The site considered here, on a response regulator from Telmatobacter sp. DSM 110680, is chemically mixed. Aliphatic side chains on its helices lie among threonines, histidines and loop prolines, and a binder has to cover nonpolar surface while accommodating the polar groups beside it. The binder is a nanobody (VHH). Nothing below rests on a binding experiment: every structure and every effect is computed.

The target sequence, possibly one domain of the protein, is: METKRPKVLVIDDEPTHADTLAMVLNISGFEAIAAHSATHGVDLAMQTAFDYLVTDVVMNGMNGIDAAIAIHRLLPNCRILLISGNNDTSPLLDAAIAQGHAFDILAKPVHPTVLLSYLRAPAGTIPE

The starting nanobody is: EVQLVESGGGLVQAGGSLRLSCVASGIDIGDLVLAWYRQPPGNERDWVATIFEEEPVLADSVKGRFTVSRDNAKNTLYLQMNSLEPEDTATYYCWDLDNEIWGQGTLVTVSS

Predicted starting complex, target first:
């Protein structure tokens, strides 16, 4: 049985960033799809079983933490990584922790090689 | 400060060729994710090509006609455009994912 390329959902309301990051993942051994809103990302997760979610936290409309919670409920085995653009996301993160959610976080700017190292690492390992 | 400056645009007849350059300053381009976008008159920016390490990716509309490359010694990203069509008329921009910086653009006009 041949192993399929891991599927990655990328959510970012900046389309240029989302699309480019998905392209980098696609040429790097993954099958990545970009969504330009949290609601679009959740809709895609209803249709496709993703192995990874990479989402910006602060977005117009639904934020990335609420999207991560929704997608975790849809896809319990999906490994979730939040990308935070400022340190003032703490109230959102605190609310998620209070609900029993502890998501991995990388601070922006995230160089693609750092992201790839995280995605290639075994679950529960934080790349240096 | 990181800056990207495009050049090489101009007026060209359909079927012709142009090579665009994007010179970076303030950062080495070797490990960056770099892309070309274009904005046709009165329209939104459209993706043209991306390069990461040695792996180029091109939009379907330009595959087989355009190539993207970089010269690390000159700190320059290139877009070679062949078999140009009037639909390729646009302002061409380079973009850097890591710093999220756009250049100021270079105009390409393709006449029939």
């Amino acid at each position: 049985m041949e192993t399929k390329r891991p599927k990655v959902l990328v959510i970012d309301d900046e389309p240029t960033h989302a699309d480019t990051l998905a392209m980098v993942l696609n040429i790097s051994g993954f099958e990545a799809i970009a969504a330009h809103s949290a609601t679009h990302g959740v809709d895609l997760a209803m249709q496709t079983a993703f192995d990874y979610l990479v989402t910006d936290v602060v977005m117009n409309g639904m934020n990335g933490i609420d999207a991560a919670i929704a997608i975790h409920r849809l896809l319990p085995n999906c490994r979730i990584l939040l990308i935070s653009g400022n340190n003032d996301t703490s109230p959102l993160l605190d609310a998620a922790i209070a609900q029993g959610h502890a998501f991995d976080i990388l601070a922006k700017p995230v160089h693609p090689t750092v992201l790839l190292s995280y995605l290639r690492a075994p679950a529960g390992t934080i790349p240096e | 400060e990181v800056q990207l400056v495009e050049s090489g645009g101009g007026l060209v007849q359909a079927g012709g060729s142009l090579r665009l350059s994007c010179v970076a300053s303030g950062i080495d381009i070797g490990d960056l994710v770099l892309a070309w976008y274009r904005q046709p008159p009165g329209n939104e920016r459209d993706w043209v090509a991306t390069i990461f390490e040695e792996e180029p990716v091109l939009a379907d509309s330009v595959k087989g006609r355009f190539t993207v490359s970089r010269d690390n010694a000159k700190n320059t990203l290139y877009l070679q455009m062949n078999s140009l069509e009037p639909e390729d008329t646009a302002t061409y921009y380079c973009w850097d994912l890591d710093n999220e910086i756009w250049g100021q653009g270079t105009l390409v006009t393709v006449s029939s």

Numbering is sequential along each chain and follows no antibody scheme. Substitutions are always in the binder, and each design is made from and compared with the template, the best design up to that point.

In the starting model, Val33 of CDR1 and Phe52, Glu55 and Val57 of CDR2 cover a target patch around Val24, Ile27 and Pro112. CDR3 residues Trp95, Leu97 and Glu100 lie around target His17, while Asp98 and the backbone of Asp31 hydrogen-bond to target His111. In the framework, Tyr37 and Trp102 meet target Thr16, and Trp47 meets target Met23.

The first design carries Asp31→Thr and Phe52→Tyr, and by the model's reckoning it is a far weaker binder than the template. Phe52 had rested against target Val24, Ile27, Pro112, Thr113 and Leu116, a largely nonpolar setting where an added hydroxyl may lack a partner. The variant cannot be placed reliably, however, and either substitution could be responsible.

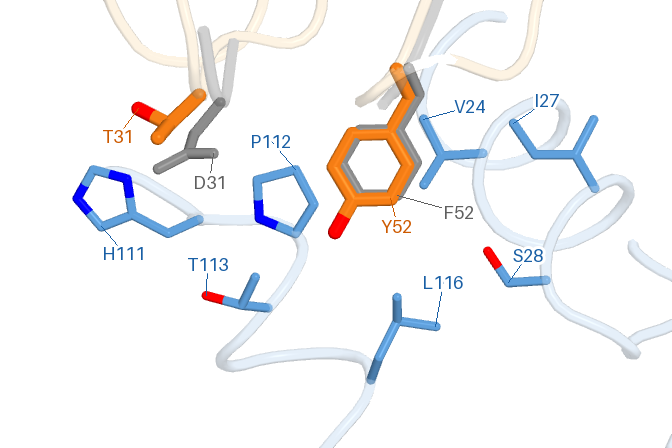
Phe52→Tyr and Asp31→Thr near target Val24, Ile27, His111 and Pro112, with old side chains gray, new ones orange and target residues blue. Throughout, dashed lines are the polar contacts of just the one model drawn; a bond that most other predictions lack is treated as absent in the text.

The predicted effect of Asp31→Ser, Val33→Thr, Phe52→Tyr and Leu97→Phe together is strongly negative. No dependable binding geometry emerges. Two of the substitutions bring hydroxyls to positions that contacted target Val24 and Pro112, which plausibly makes burial more costly, but none is tested separately.

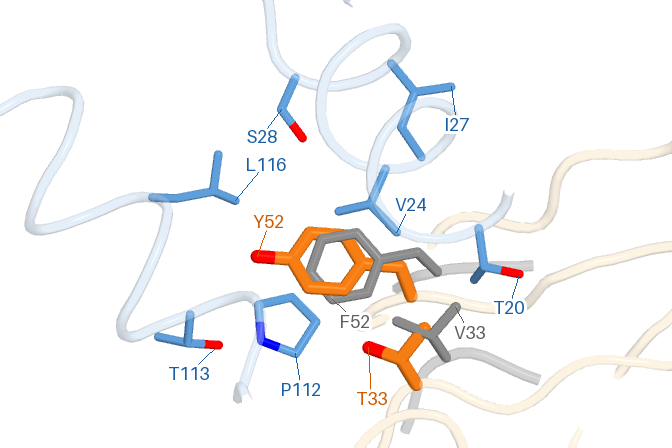
Phe52→Tyr and Val33→Thr with target Thr20, Val24, Ile27 and Pro112.

Judged against the template, the set Phe52→Trp, Glu55→Tyr, Pro56→Thr and Glu100→Asp confers diminished predicted binding. It enlarges two CDR2 side chains that touched target Ile27, removes a proline that may shape the loop, and shortens the acid beside target His17. The resulting complex is too uncertain to show which change matters.

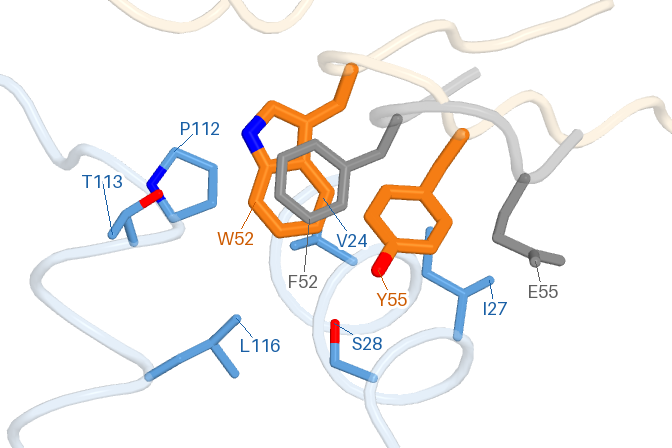
Phe52→Trp and Glu55→Tyr with target Val24, Ile27, Pro112 and Leu116.

The Asp31→Ala variant is modelled as a weaker binder than the template, and its position on the target is uncertain. The starting contact does not explain this, because alanine retains the backbone that bonded to target His111. The aspartate side chain may help hold CDR1 in shape.

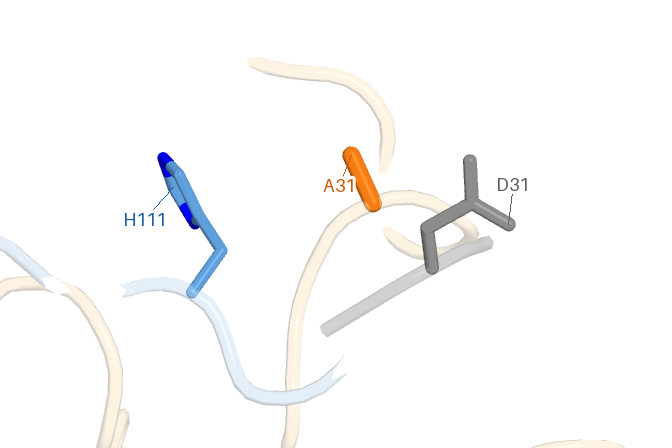
Asp31→Ala beside target His111.

The computed effect of Val33→Leu, Thr50→Val, Leu97→Ile and Asp98→Arg is strongly negative, again without a well-defined complex. Three substitutions alter the size, polarity or branching of side chains near the target helix bearing Thr20 and Val24. The fourth reverses the charge of a hydrogen-bond partner of target His111. Poor fit and unfavorable charge are both possible causes.

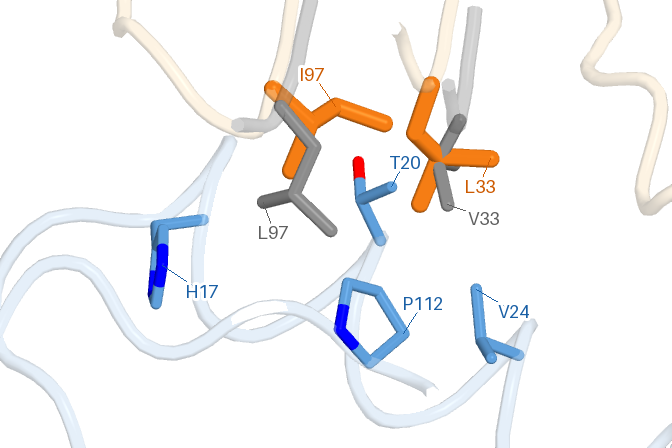
Leu97→Ile and Val33→Leu, laid onto the template's pose, with target His17, Thr20, Val24 and Pro112.

Relative to the template, Trp95→Leu, Leu97→Ile, Asp98→Asn and Glu100→Gly are predicted to diminish binding sharply. These CDR3 changes remove the indole that covered target Thr16, His17 and Thr20, along with the glutamate against His17. Lost contact area is a reasonable explanation, though no trustworthy pose is available to confirm it.

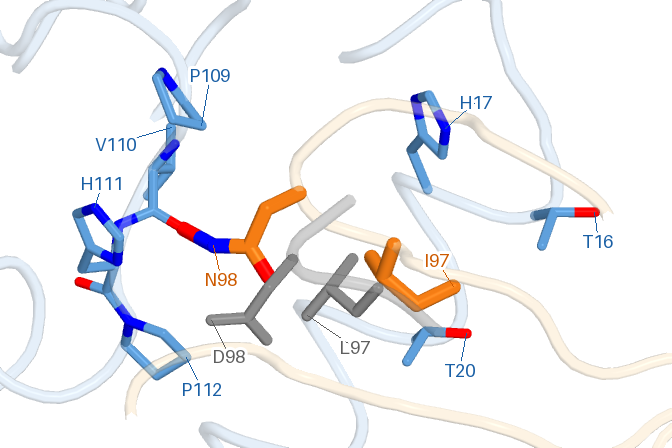
Asp98→Asn and Leu97→Ile with target His17, Thr20, His111 and Pro112.

By the model's reckoning, the Asn99→Tyr variant is a stronger binder than the template. The asparagine in CDR3 had no persistent contact, whereas the tyrosine just reaches target Pro109. Aromatic rings pair well with proline, but so light a touch may be only part of the explanation. This design becomes the template.

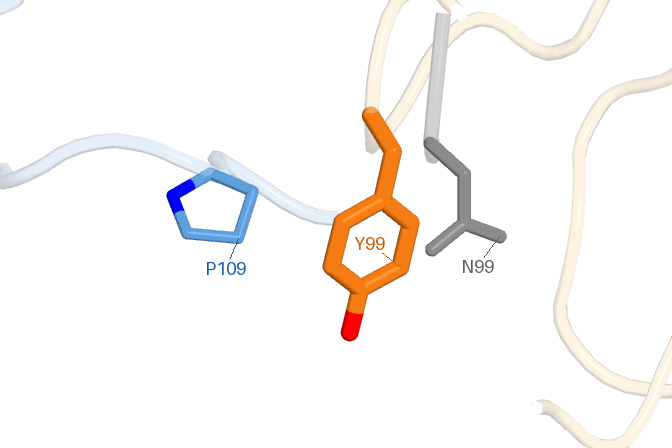
Asn99→Tyr beside target Pro109.

The predicted effect of Phe52→Trp with Asp98→Glu is positive. Trp52 keeps target Val24, Pro112 and Leu116, although both it and binder Val57 lose contact with target Ile27. Glu98 lies against target His111, as the aspartate did. The broader ring or the longer acid may fit better, but the contacts show no obvious gain and do not separate the two. Both are carried forward.

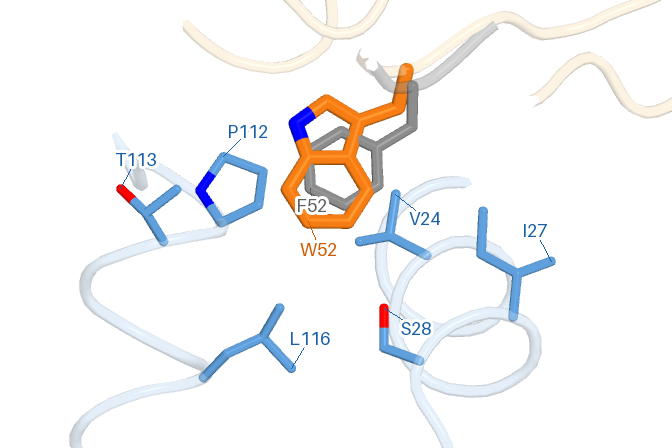
Phe52→Trp with target Val24, Ile27, Pro112 and Leu116.

Judged against the template, Pro56→Gln with Leu97→Phe confers essentially no change in predicted binding. Position 56 stays clear of the target. Phe97 retains the leucine's contacts with target His17, Thr20 and Leu21 and adds Val110 and Pro112, while binder Trp52 regains target Ile27. There appears to be room for a ring at 97, but the added contacts bring no net benefit in this pairing, and the template stands.

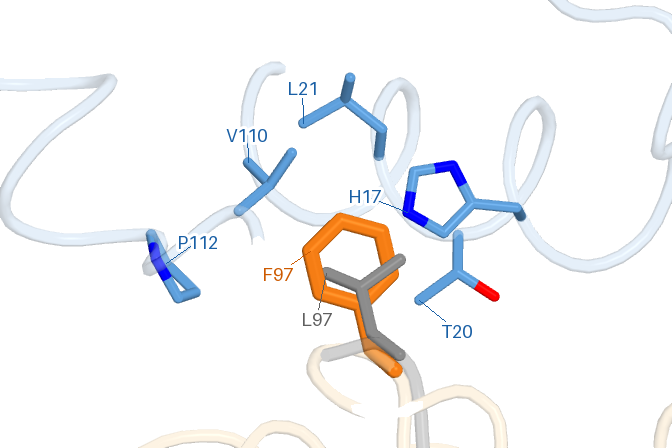
Leu97→Phe with target His17, Thr20, Leu21, Val110 and Pro112.

The Tyr99→Arg variant is computed to be a far weaker binder than the template. Tyr99 sits against target Pro109 in the template, whereas arginine finds no lasting partner. Although binder Glu98 now reaches that proline, a flexible, charged chain seems a poor substitute for the ring.

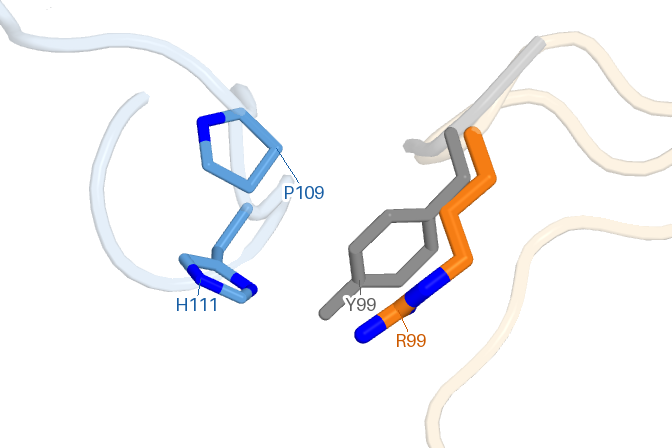
Tyr99→Arg near target Pro109 and His111.

The modelled effect of Glu100→Asn on binding is neutral. Contact with target His17 gives way to a hydrogen bond with target Glu14, and binder Trp52 and Glu98 pick up target Ile27 and Pro112, respectively. A new bond at an exposed edge may do little more than replace bonds to water. The template is unchanged.

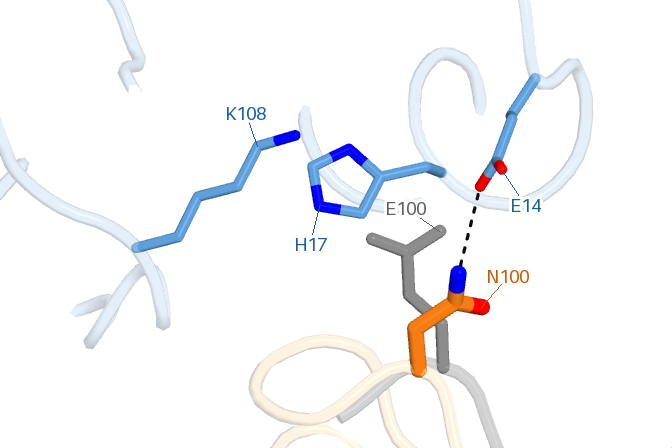
Glu100→Asn with target Glu14, His17 and Lys108.

Compared with the template, Leu97→Ala confers greatly diminished predicted binding. Leucine spans target His17, Thr20 and Leu21, but alanine only grazes Thr20, and a new contact from binder Val33 to that threonine does not compensate. This single substitution suggests that position 97 needs enough bulk to fill the space against the helix.

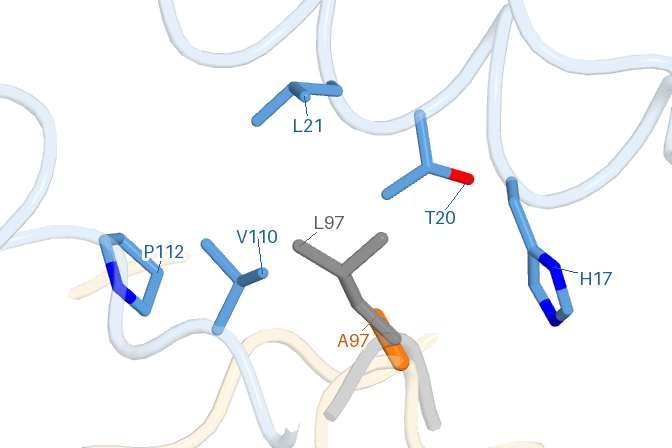
Leu97→Ala with target His17, Thr20, Leu21, Val110 and Pro112.

The variant with Asp28→Thr, Glu55→Asp, Leu97→Phe and Glu98→Asp is, in the model, a weaker binder than the template. The contacts do not account for this. Binder position 28 remains off the interface, 55 still brushes target Ile27, 97 keeps the same three partners, and 98 stays on target His111. Shortening the two acids may be unfavorable, but that is not isolated here.

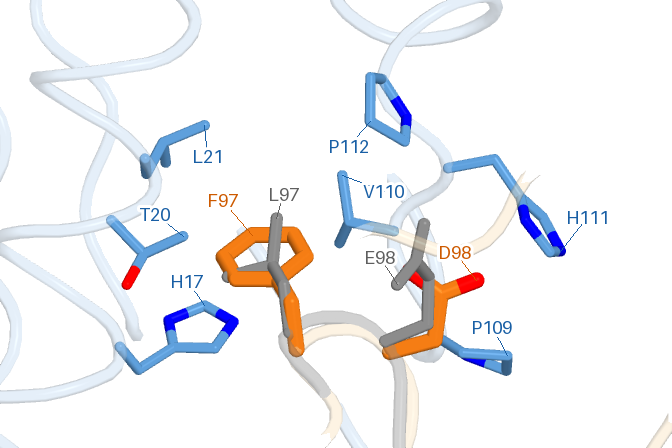
Leu97→Phe and Glu98→Asp with target His17, Thr20, Leu21 and His111.

The predicted effect of Glu55→Asn, Leu97→Phe, Glu98→Leu and Glu100→Asn is positive. Asn55 settles onto target Ile27, Phe97 extends to target Val110, and Leu98 covers target Pro109 as well as His111. Asn100 leaves target His17 and lies lightly against Glu14, while binder Val33 trades target Pro112 for Thr20. Replacing three carboxylates and extending nonpolar contact along the target loop plausibly makes the interface easier to bury, although no single substitution can be credited. All four enter the template.

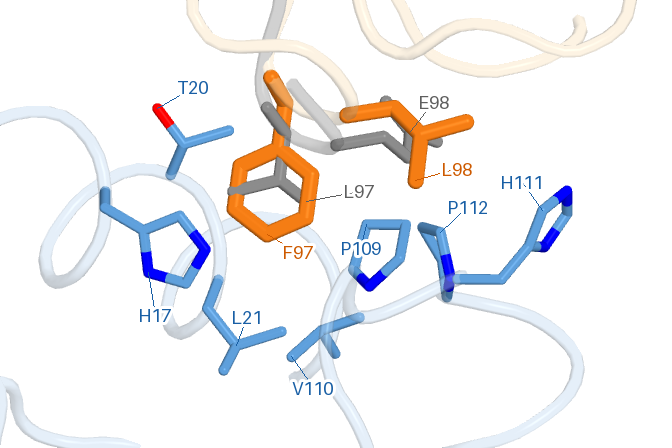
Leu97→Phe and Glu98→Leu with target His17, Leu21, Pro109, Val110 and His111.

Judged against the template, Gly30→Lys, Leu58→Tyr, Leu98→Glu and Asn100→Asp leave predicted binding about the same. Positions 30 and 58 make no steady contact. Glu98 moves from target Pro109 and His111 to Pro112, Asp100 touches target His17 but approaches the like charge of Glu14, and binder Val57 loses target Met23. Either these changes cost little or their effects offset one another. The template is retained.

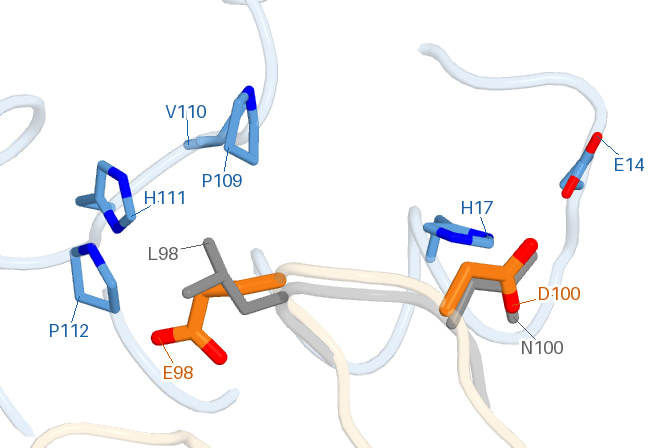
Leu98→Glu and Asn100→Asp with target Glu14, His17, Pro109, His111 and Pro112.

By the model's reckoning, the Leu98→Asp variant is a weaker binder than the template. Aspartate forms a hydrogen bond to target His111 but gives up the leucine's packing on Pro109 and His111, and binder Val33 regains target Pro112. Coverage of this loop appears to be worth more than the hydrogen bond. Since designs with glutamate here fare well, aspartate's shorter reach may matter as much as its charge.

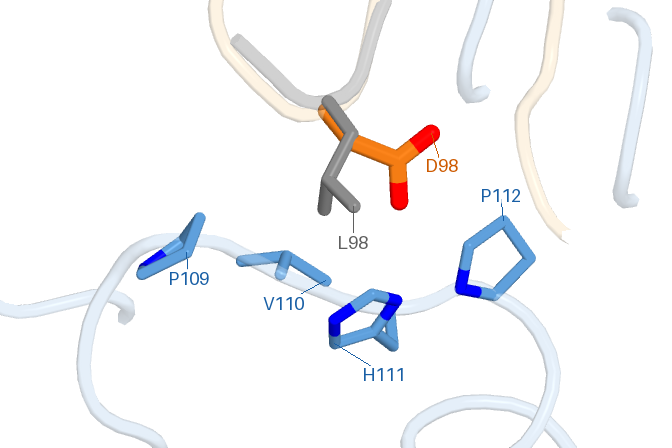
Leu98→Asp with target Pro109, Val110, His111 and Pro112.

The computed effect of Asp31→Glu, Phe97→His, Leu98→Phe and Asn100→Ser is negative. Of the four target residues touched by Phe97, His97 keeps only Thr20, and binder Val57 loses target Met23. Phe98 adds target Val110, Ser100 hydrogen-bonds to target His17, and position 31 remains marginal at target His111. The retreat at 97 is a likely cause, consistent with the alanine result, though it is not isolated.

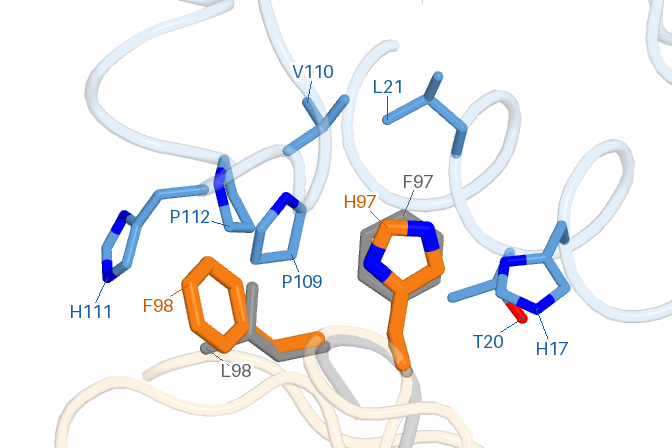
Phe97→His and Leu98→Phe with target His17, Thr20, Leu21, Val110 and His111.

Set against the template, Trp52→Lys confers greatly diminished predicted binding. Lysine touches target Val24 and Ile27 but loses Pro112 and Leu116, while binder Val33 shifts from target Thr20 to Pro112. A narrow, charged side chain probably cannot replace an aromatic ring across this nonpolar patch.

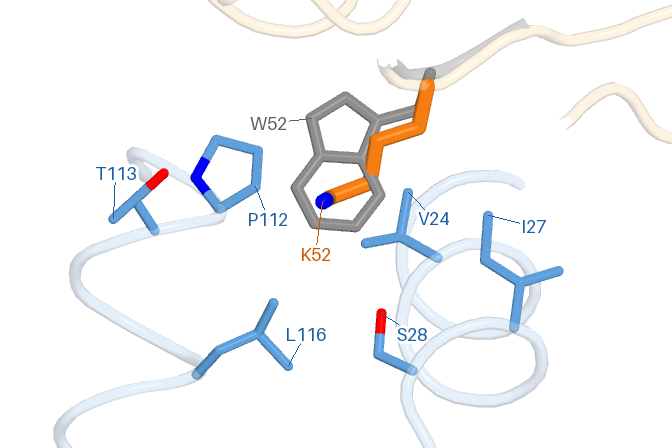
Trp52→Lys with target Val24, Ile27, Pro112 and Leu116.

The best design overall differs from the start by Phe52→Trp, Glu55→Asn, Leu97→Phe, Asp98→Leu, Asn99→Tyr and Glu100→Asn. It is predicted to bind far better than the starting nanobody, with a confidently modelled interface.

Its sequence is: EVQLVESGGGLVQAGGSLRLSCVASGIDIGDLVLAWYRQPPGNERDWVATIWEENPVLADSVKGRFTVSRDNAKNTLYLQMNSLEPEDTATYYCWDFLYNIWGQGTLVTVSS

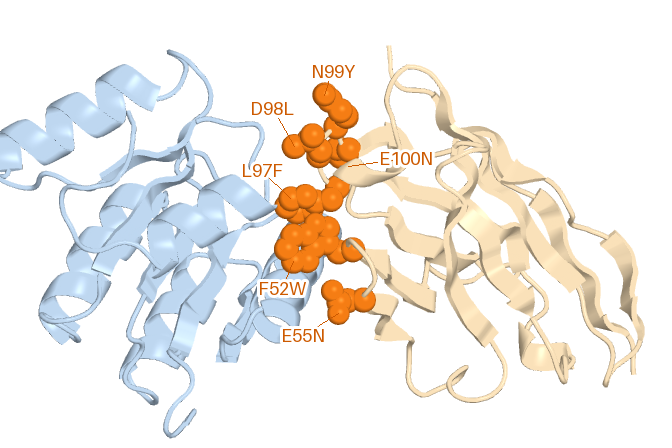
The whole final complex, with the target pale blue, the binder pale orange and side chains that differ from the start shown as orange spheres.

The predictions favor a binder that covers this site with large, mostly nonpolar side chains. Position 52 calls for an aromatic ring, tryptophan in the best design, over target Val24, Pro112 and Leu116. Position 97 needs leucine or phenylalanine against target His17, Thr20 and Leu21. At the target loop around Pro109 and His111, the model prefers tyrosine at 99 and a side chain with some reach at 98, where leucine serves and glutamate is tolerated. Binder Val33, Tyr37, Trp47, Thr50, Val57, Trp95 and Trp102 complete the interface along the target helix from Thr16 to Ile27, though their individual contributions are untested. Asparagine is accommodated at 55 and 100, and the polar edge at 100 appears permissive.

The clearest choices to avoid, each predicted to weaken binding on its own, are lysine at 52, alanine at 31 or 97, aspartate in place of leucine at 98, and arginine at 99. Tyrosine at 52 and histidine at 97 are also suspect, but appear only alongside other substitutions. Across these designs, the predictions favor maintaining nonpolar packing over adding hydrogen bonds at the rim.